# Shaping a minibinder against ribosomal protein bS16

An arginine projects from a strand of the target, offering a binder both a charged tip to pair with and a long stem to lie against. The target is small ribosomal subunit protein bS16 from Planctomycetota, and the design is a helical minibinder of 68 residues. All structures and effects on binding here come from computation, not from measurement.

Target sequence: MAVMIRMVRMGRRNRAFFRVRASDRRAAAGGRFLEELGYVDPIEKDPAKAVSLKKDRIEYWLSRGAQPSATVRSLLKKQGIGTSAKA

Starting binder: DELERFVEALETEELMDELIGGVTYVGVQAGDKKRFNKLMDRIMKKVKAAGSKDLENFVEEMMSQFNQ

That arginine, target R9, meets D17 from the binder's second helix and F58 from its fourth. The second helix supplies most of the remaining interface. Each round makes changes to the current lead, the best binder so far, and is judged against it.

## Along the second helix

Round 1 makes the change G21Y, which is predicted to diminish binding. The binder's glycine only grazes target F18 and P42, and with tyrosine there is no reliable model of the complex. There may be too little room here for a ring.

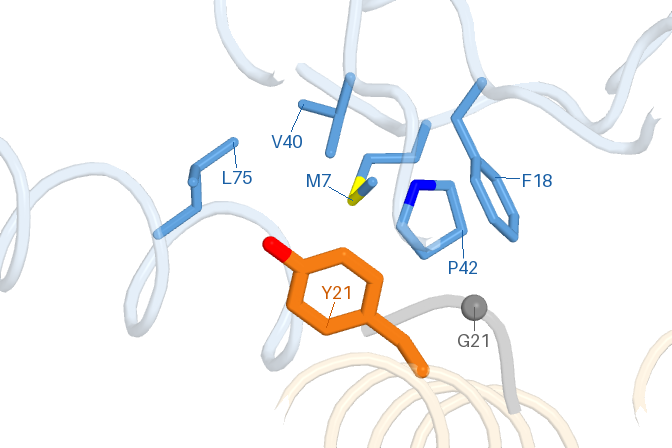
G21Y beside target M7, F18 and P42, with the old residue in gray, the new side chain in orange and target residues in blue. Throughout, dashed lines are the polar contacts of just the one model drawn; the description keeps to bonds found in a majority of the models.

In round 2, Y25S is predicted to be harmful. The tyrosine lies against target V40, P42, V51 and L75 and hydrogen-bonds to target Q79. The serine variant cannot be placed with confidence, but so short a side chain would probably leave this nonpolar patch uncovered.

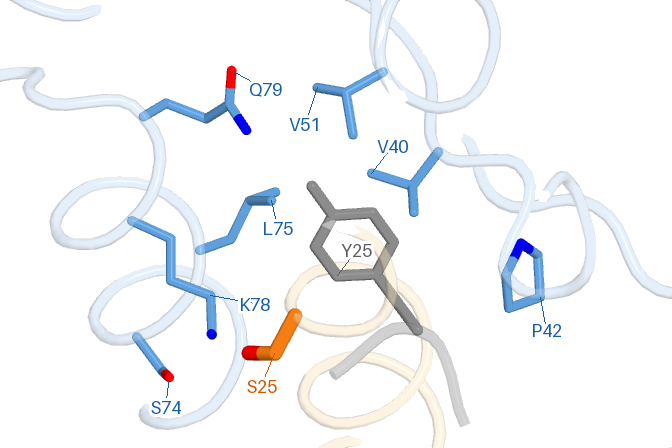
Y25S laid onto the earlier pose, near target V40, P42, V51, L75 and Q79.

Round 3 tries E18W, and the predicted effect is negative. The glutamate rests on target M7 and T71, hydrogen-bonding to the M7 backbone and to target S69 and T71. Tryptophan gives no dependable binding arrangement, perhaps because its bulky ring cannot accept those bonds.

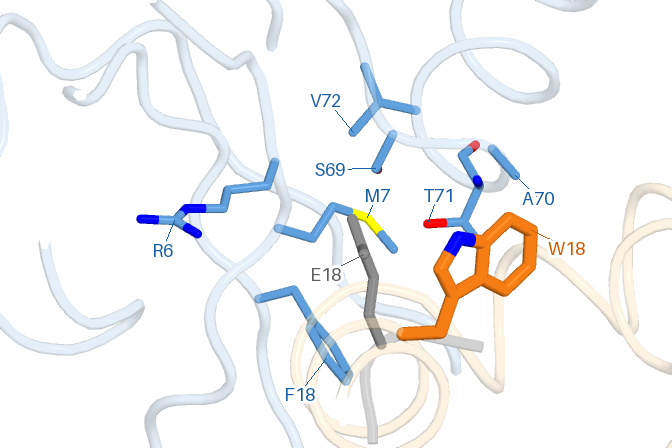
E18W laid onto the earlier pose, near target M7, S69 and T71.

With Y25R and V28S together, the round 4 variant is predicted to bind more weakly. The changes remove the tyrosine ring and a valine that touches target I43 and K45. Polar replacements plausibly suit these packing roles poorly, although the variant's position is uncertain and the effect cannot be divided between them.

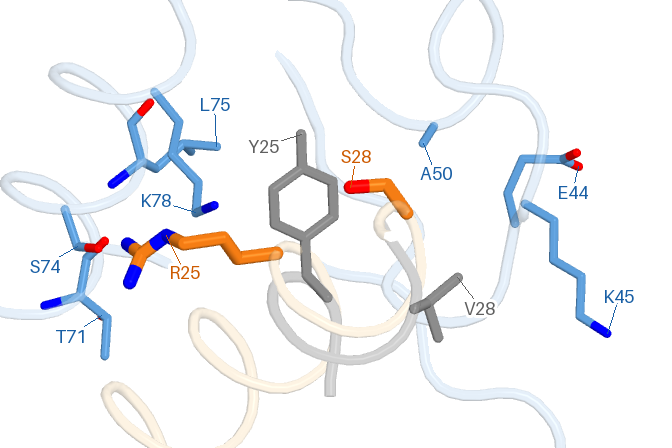
Y25R and V28S laid onto the earlier pose, near target K45, A50 and L75.

V28Y, in round 5, is predicted to be damaging. Valine fits against the target loop bearing I43 and K45, whereas tyrosine yields no convincing complex and may be too large. The starting binder remains the current lead.

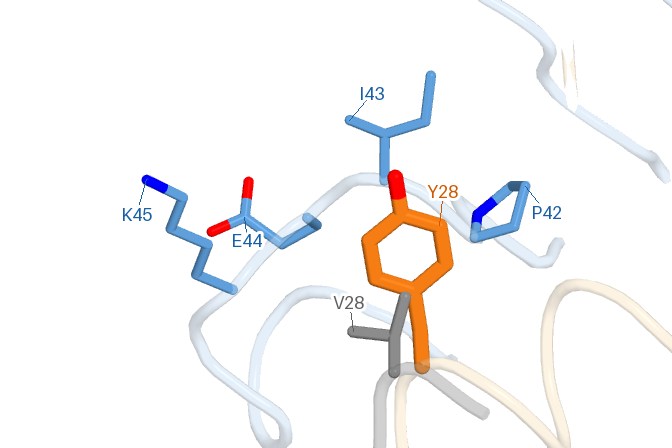
V28Y beside target P42, I43, E44 and K45.

## Around the start of the target helix

Round 6 introduces F6M in the binder's first helix and is predicted to boost binding. Both side chains touch target A70. Elsewhere, binder Y25 gains contact with target A50, while binder E18 loses its hydrogen bond to target T71. Flexible methionine may settle more easily than a rigid ring, though the contacts offer no clear explanation. F6M is carried forward.

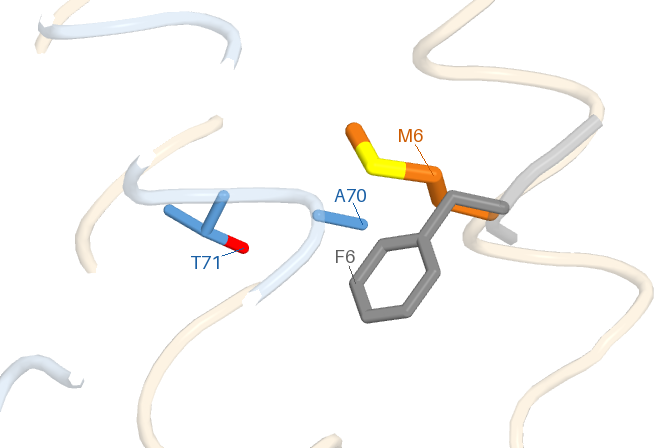
F6M beside target A70 and T71.

In round 7, E18R on the second helix is predicted to be severely damaging. The current lead's glutamate still bonds to target S69 and the backbone of target M7, while the arginine variant has no trustworthy placement. Arginine reverses the charge and donates hydrogen bonds where the target appears to need an acceptor.

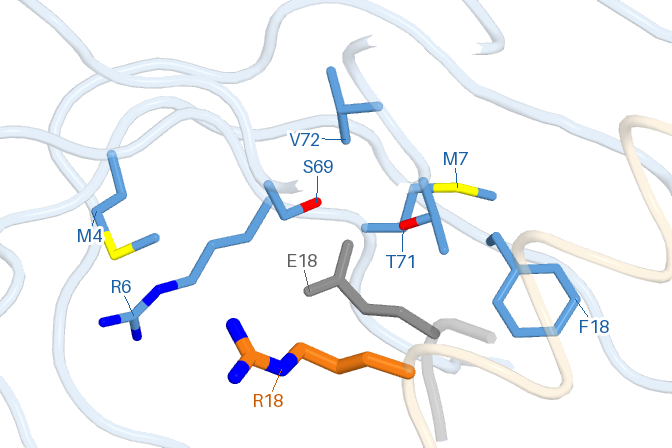
E18R near target R6, M7, S69 and T71.

Round 8 makes L15E on the same helix, and the predicted effect is strongly positive. Neither leucine nor glutamate keeps a steady hold on the target. Binder M6 now reaches target S74, however, and binder Q65 picks up a hydrogen bond to the backbone of target N14. Added negative charge may complement this basic target, or the helices may shift, but direct contacts do not explain the gain. L15E joins the current lead.

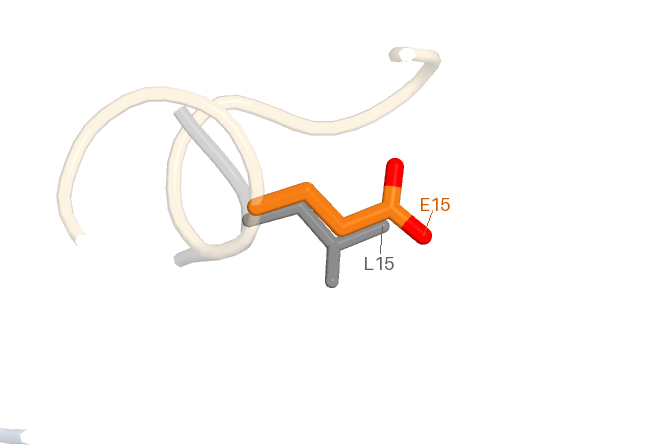
L15E, with no target residue close enough to be drawn.

## The target loops and the arginine strand

Q29D, in round 9, is predicted to diminish binding sharply. From the second helix, glutamine hydrogen-bonds to the backbone of target E44 and leans on target P47. Aspartate makes no lasting contact, and binder V26 and V28 also lose their packing, although binder M62 gains target P42. The shorter, charged side chain probably cannot secure this loop.

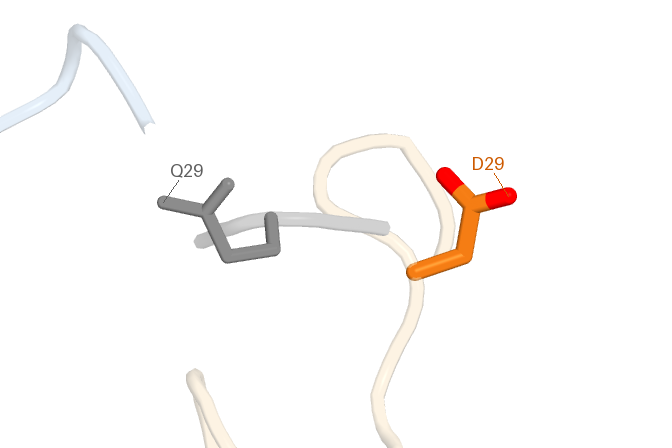
Q29D with the old binder laid onto the new pose and no target residue near enough to be drawn.

Round 10 tests F58L on the fourth helix, a change predicted to be very harmful. Phenylalanine spans target R9, A16 and F18, whereas leucine reaches only the arginine. The bond from binder Q65 to target N14 also disappears. A broad, flat ring seems better able to cover this surface.

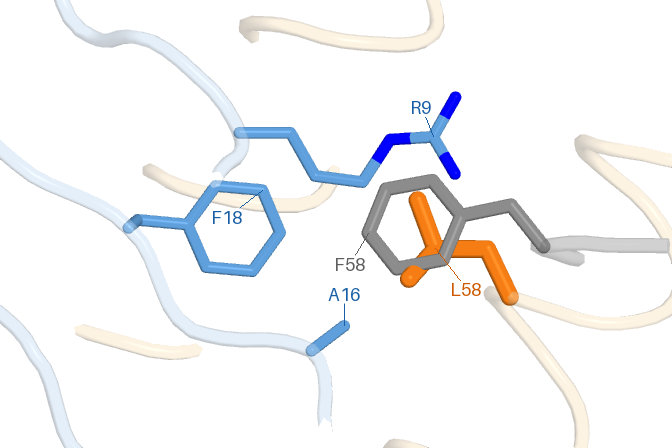
F58L beside target R9, A16 and F18.

## The middle of the interface

Round 11 pairs E14S with G22L on the second helix, and the variant is predicted to bind more tightly. Serine gives up the glutamate's salt bridge to target R6 and most of its contact with target A29. Leucine settles against target T71, which glycine scarcely reaches. Binder E2 gains a hydrogen bond to target S74 and a salt bridge to target K78, while binder Y25 and Q65 lose contact with target L75 and I43, respectively. Leucine may add packing and steady the helix, but neither change is tested alone. Both are kept.

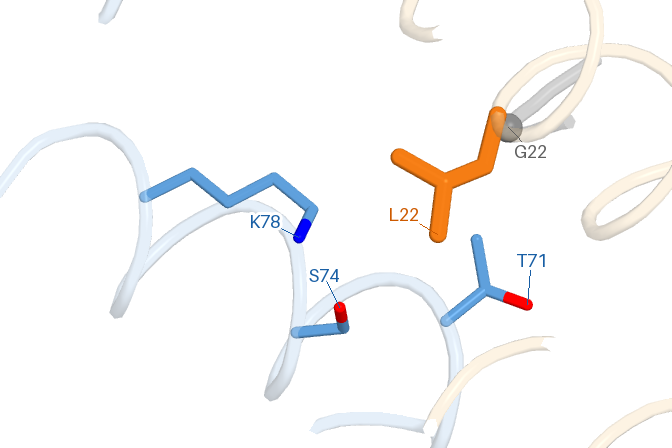
G22L beside target T71, S74 and K78.

For D17F with G21Y, in round 12, the predicted effect is strongly negative. Phenylalanine still lies along target R9 but cannot form the aspartate's salt bridge. Tyrosine presses on target F18 and P42, while binder F58 and M62 lose target A16, and binder E2 loses its salt bridge. Lost charge pairing and crowding could both contribute.

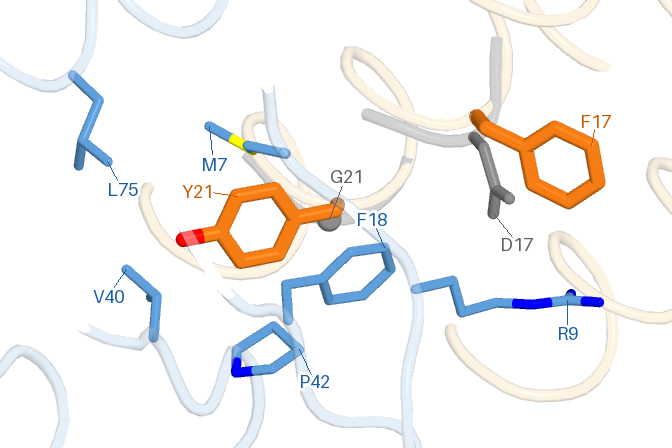
D17F and G21Y near target R9, F18 and P42.

Round 13 tries G21S, which is predicted to be damaging. Serine makes fuller contact with target F18 than glycine does, and binder D17 now touches that ring too, but binder E61 parts from target N14. As with tyrosine, the added atoms may prevent the helix from approaching closely.

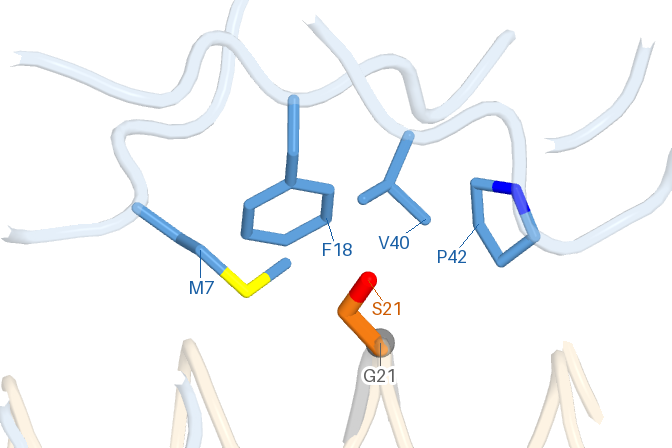
G21S beside target M7, F18, V40 and P42.

The E18L variant of round 14 is predicted to bind much more weakly. Leucine preserves the packing against target M7 and T71 and adds target F18, but the hydrogen bonds to the target's M7 backbone and S69 vanish. Binder E2 also loses its salt bridge. Together with tryptophan and arginine, this suggests that the position depends on accepting hydrogen bonds.

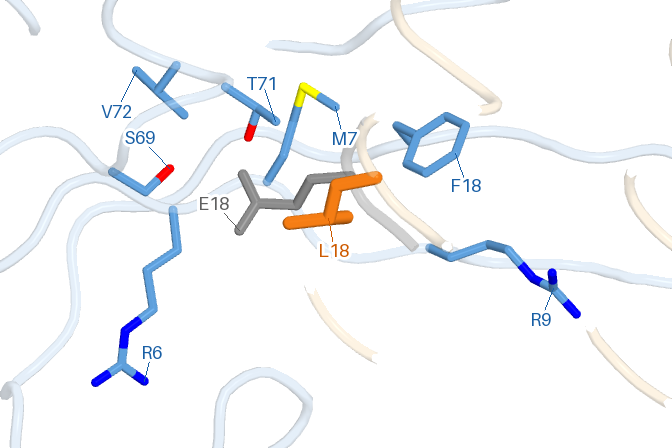
E18L among target M7, F18, S69 and T71.

In round 15, L22P is predicted to be highly damaging. Leucine rests on target T71, whereas the proline variant finds no well-defined fit. Proline lacks a backbone amide hydrogen and probably distorts the helix that bears most of the interface.

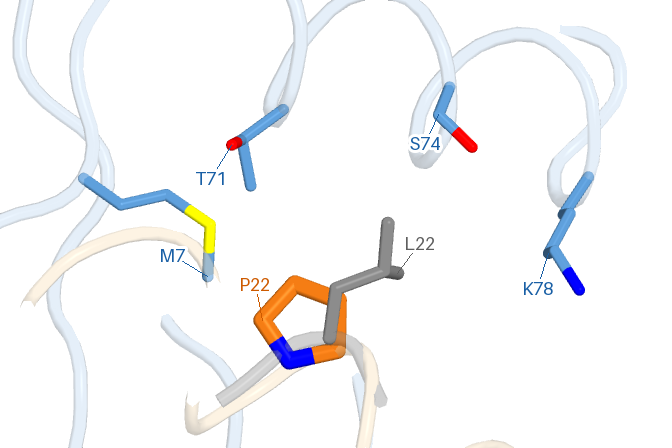
L22P near target M7, T71, S74 and K78.

## The flanks of the site

Round 16 combines V28L with D54E, and the pair is predicted to be tolerated, leaving binding about the same. Leucine keeps valine's contacts with target I43 and K45, and glutamate on the fourth helix keeps aspartate's salt bridge to target R9. Binder L22 additionally touches target L75. Preserved chemistry likely explains the even result, and neither change is adopted.

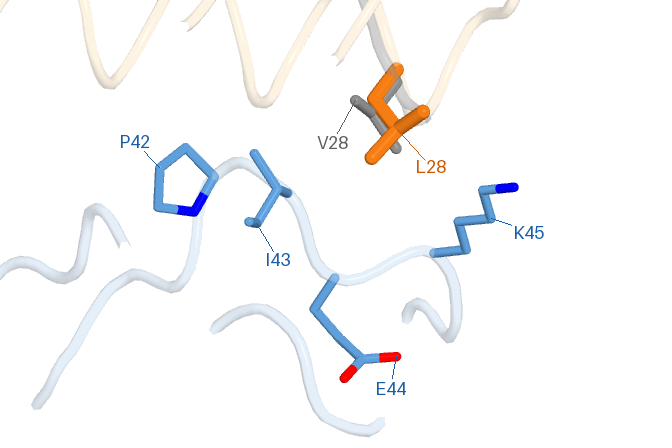
V28L beside target P42, I43, E44 and K45.

Q29Y and F58Q, in round 17, are predicted to diminish binding greatly. Tyrosine retains the backbone bond to target E44 and the contact with P47, and adds target A50, but lacks the bond that glutamine now makes to the target K45 backbone. Binder Q58 hydrogen-bonds to target R9 but abandons target A16 and F18, and binder E2 loses its polar links. The reduced coverage resembles F58L, although either change could be responsible.

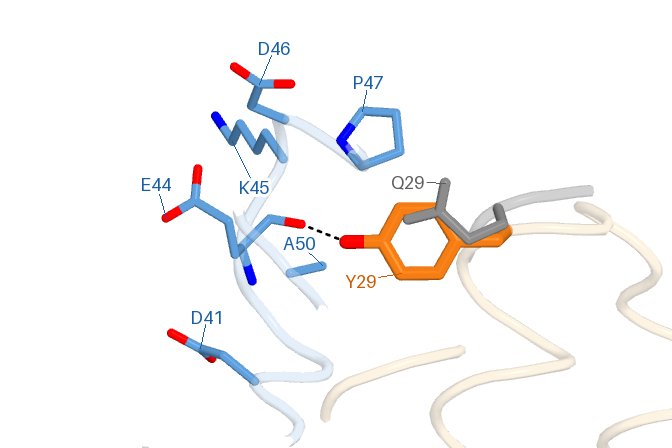
Q29Y near target E44, K45, P47 and A50.

## What the target wants from a binder

The best design overall comes from round 11 and carries F6M, E14S, L15E and G22L. It is predicted to bind far more tightly than the start, with a confidently modelled interface.

Final binder: DELERMVEALETESEMDELIGLVTYVGVQAGDKKRFNKLMDRIMKKVKAAGSKDLENFVEEMMSQFNQ

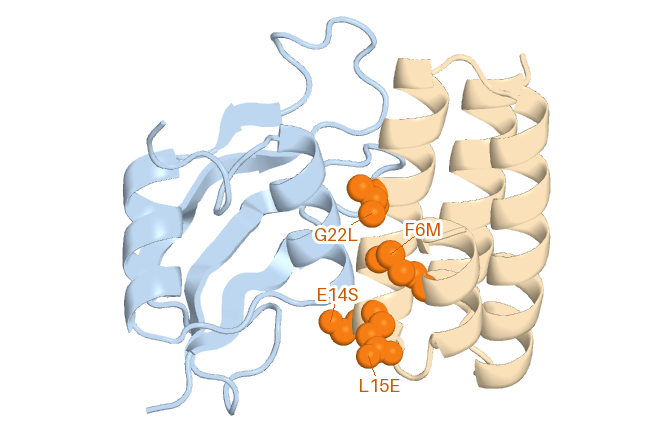
The final complex, with the target pale blue, the binder pale orange and the side chains changed by F6M, E14S, L15E and G22L as orange spheres.

The predictions favor an unbroken second helix in the binder, with E18 accepting hydrogen bonds from target M7 and S69, glycine at 21 allowing close approach, and Y25 covering the nonpolar patch around target P42. Against the adjoining target loop, they favor valine or leucine at binder position 28 and a glutamine at 29 that reaches the backbone. Around target R9, the preferred binder has an aromatic F58 and acidic side chains at 17 and 54.

Toward the edges, the predictions favor binder M6 and E15, with S14 and L22 supported only as a pair. They argue against enlarging position 21, replacing E18, putting proline at 22 or tyrosine at 28, shortening Q29, and removing the rings at 25 and 58.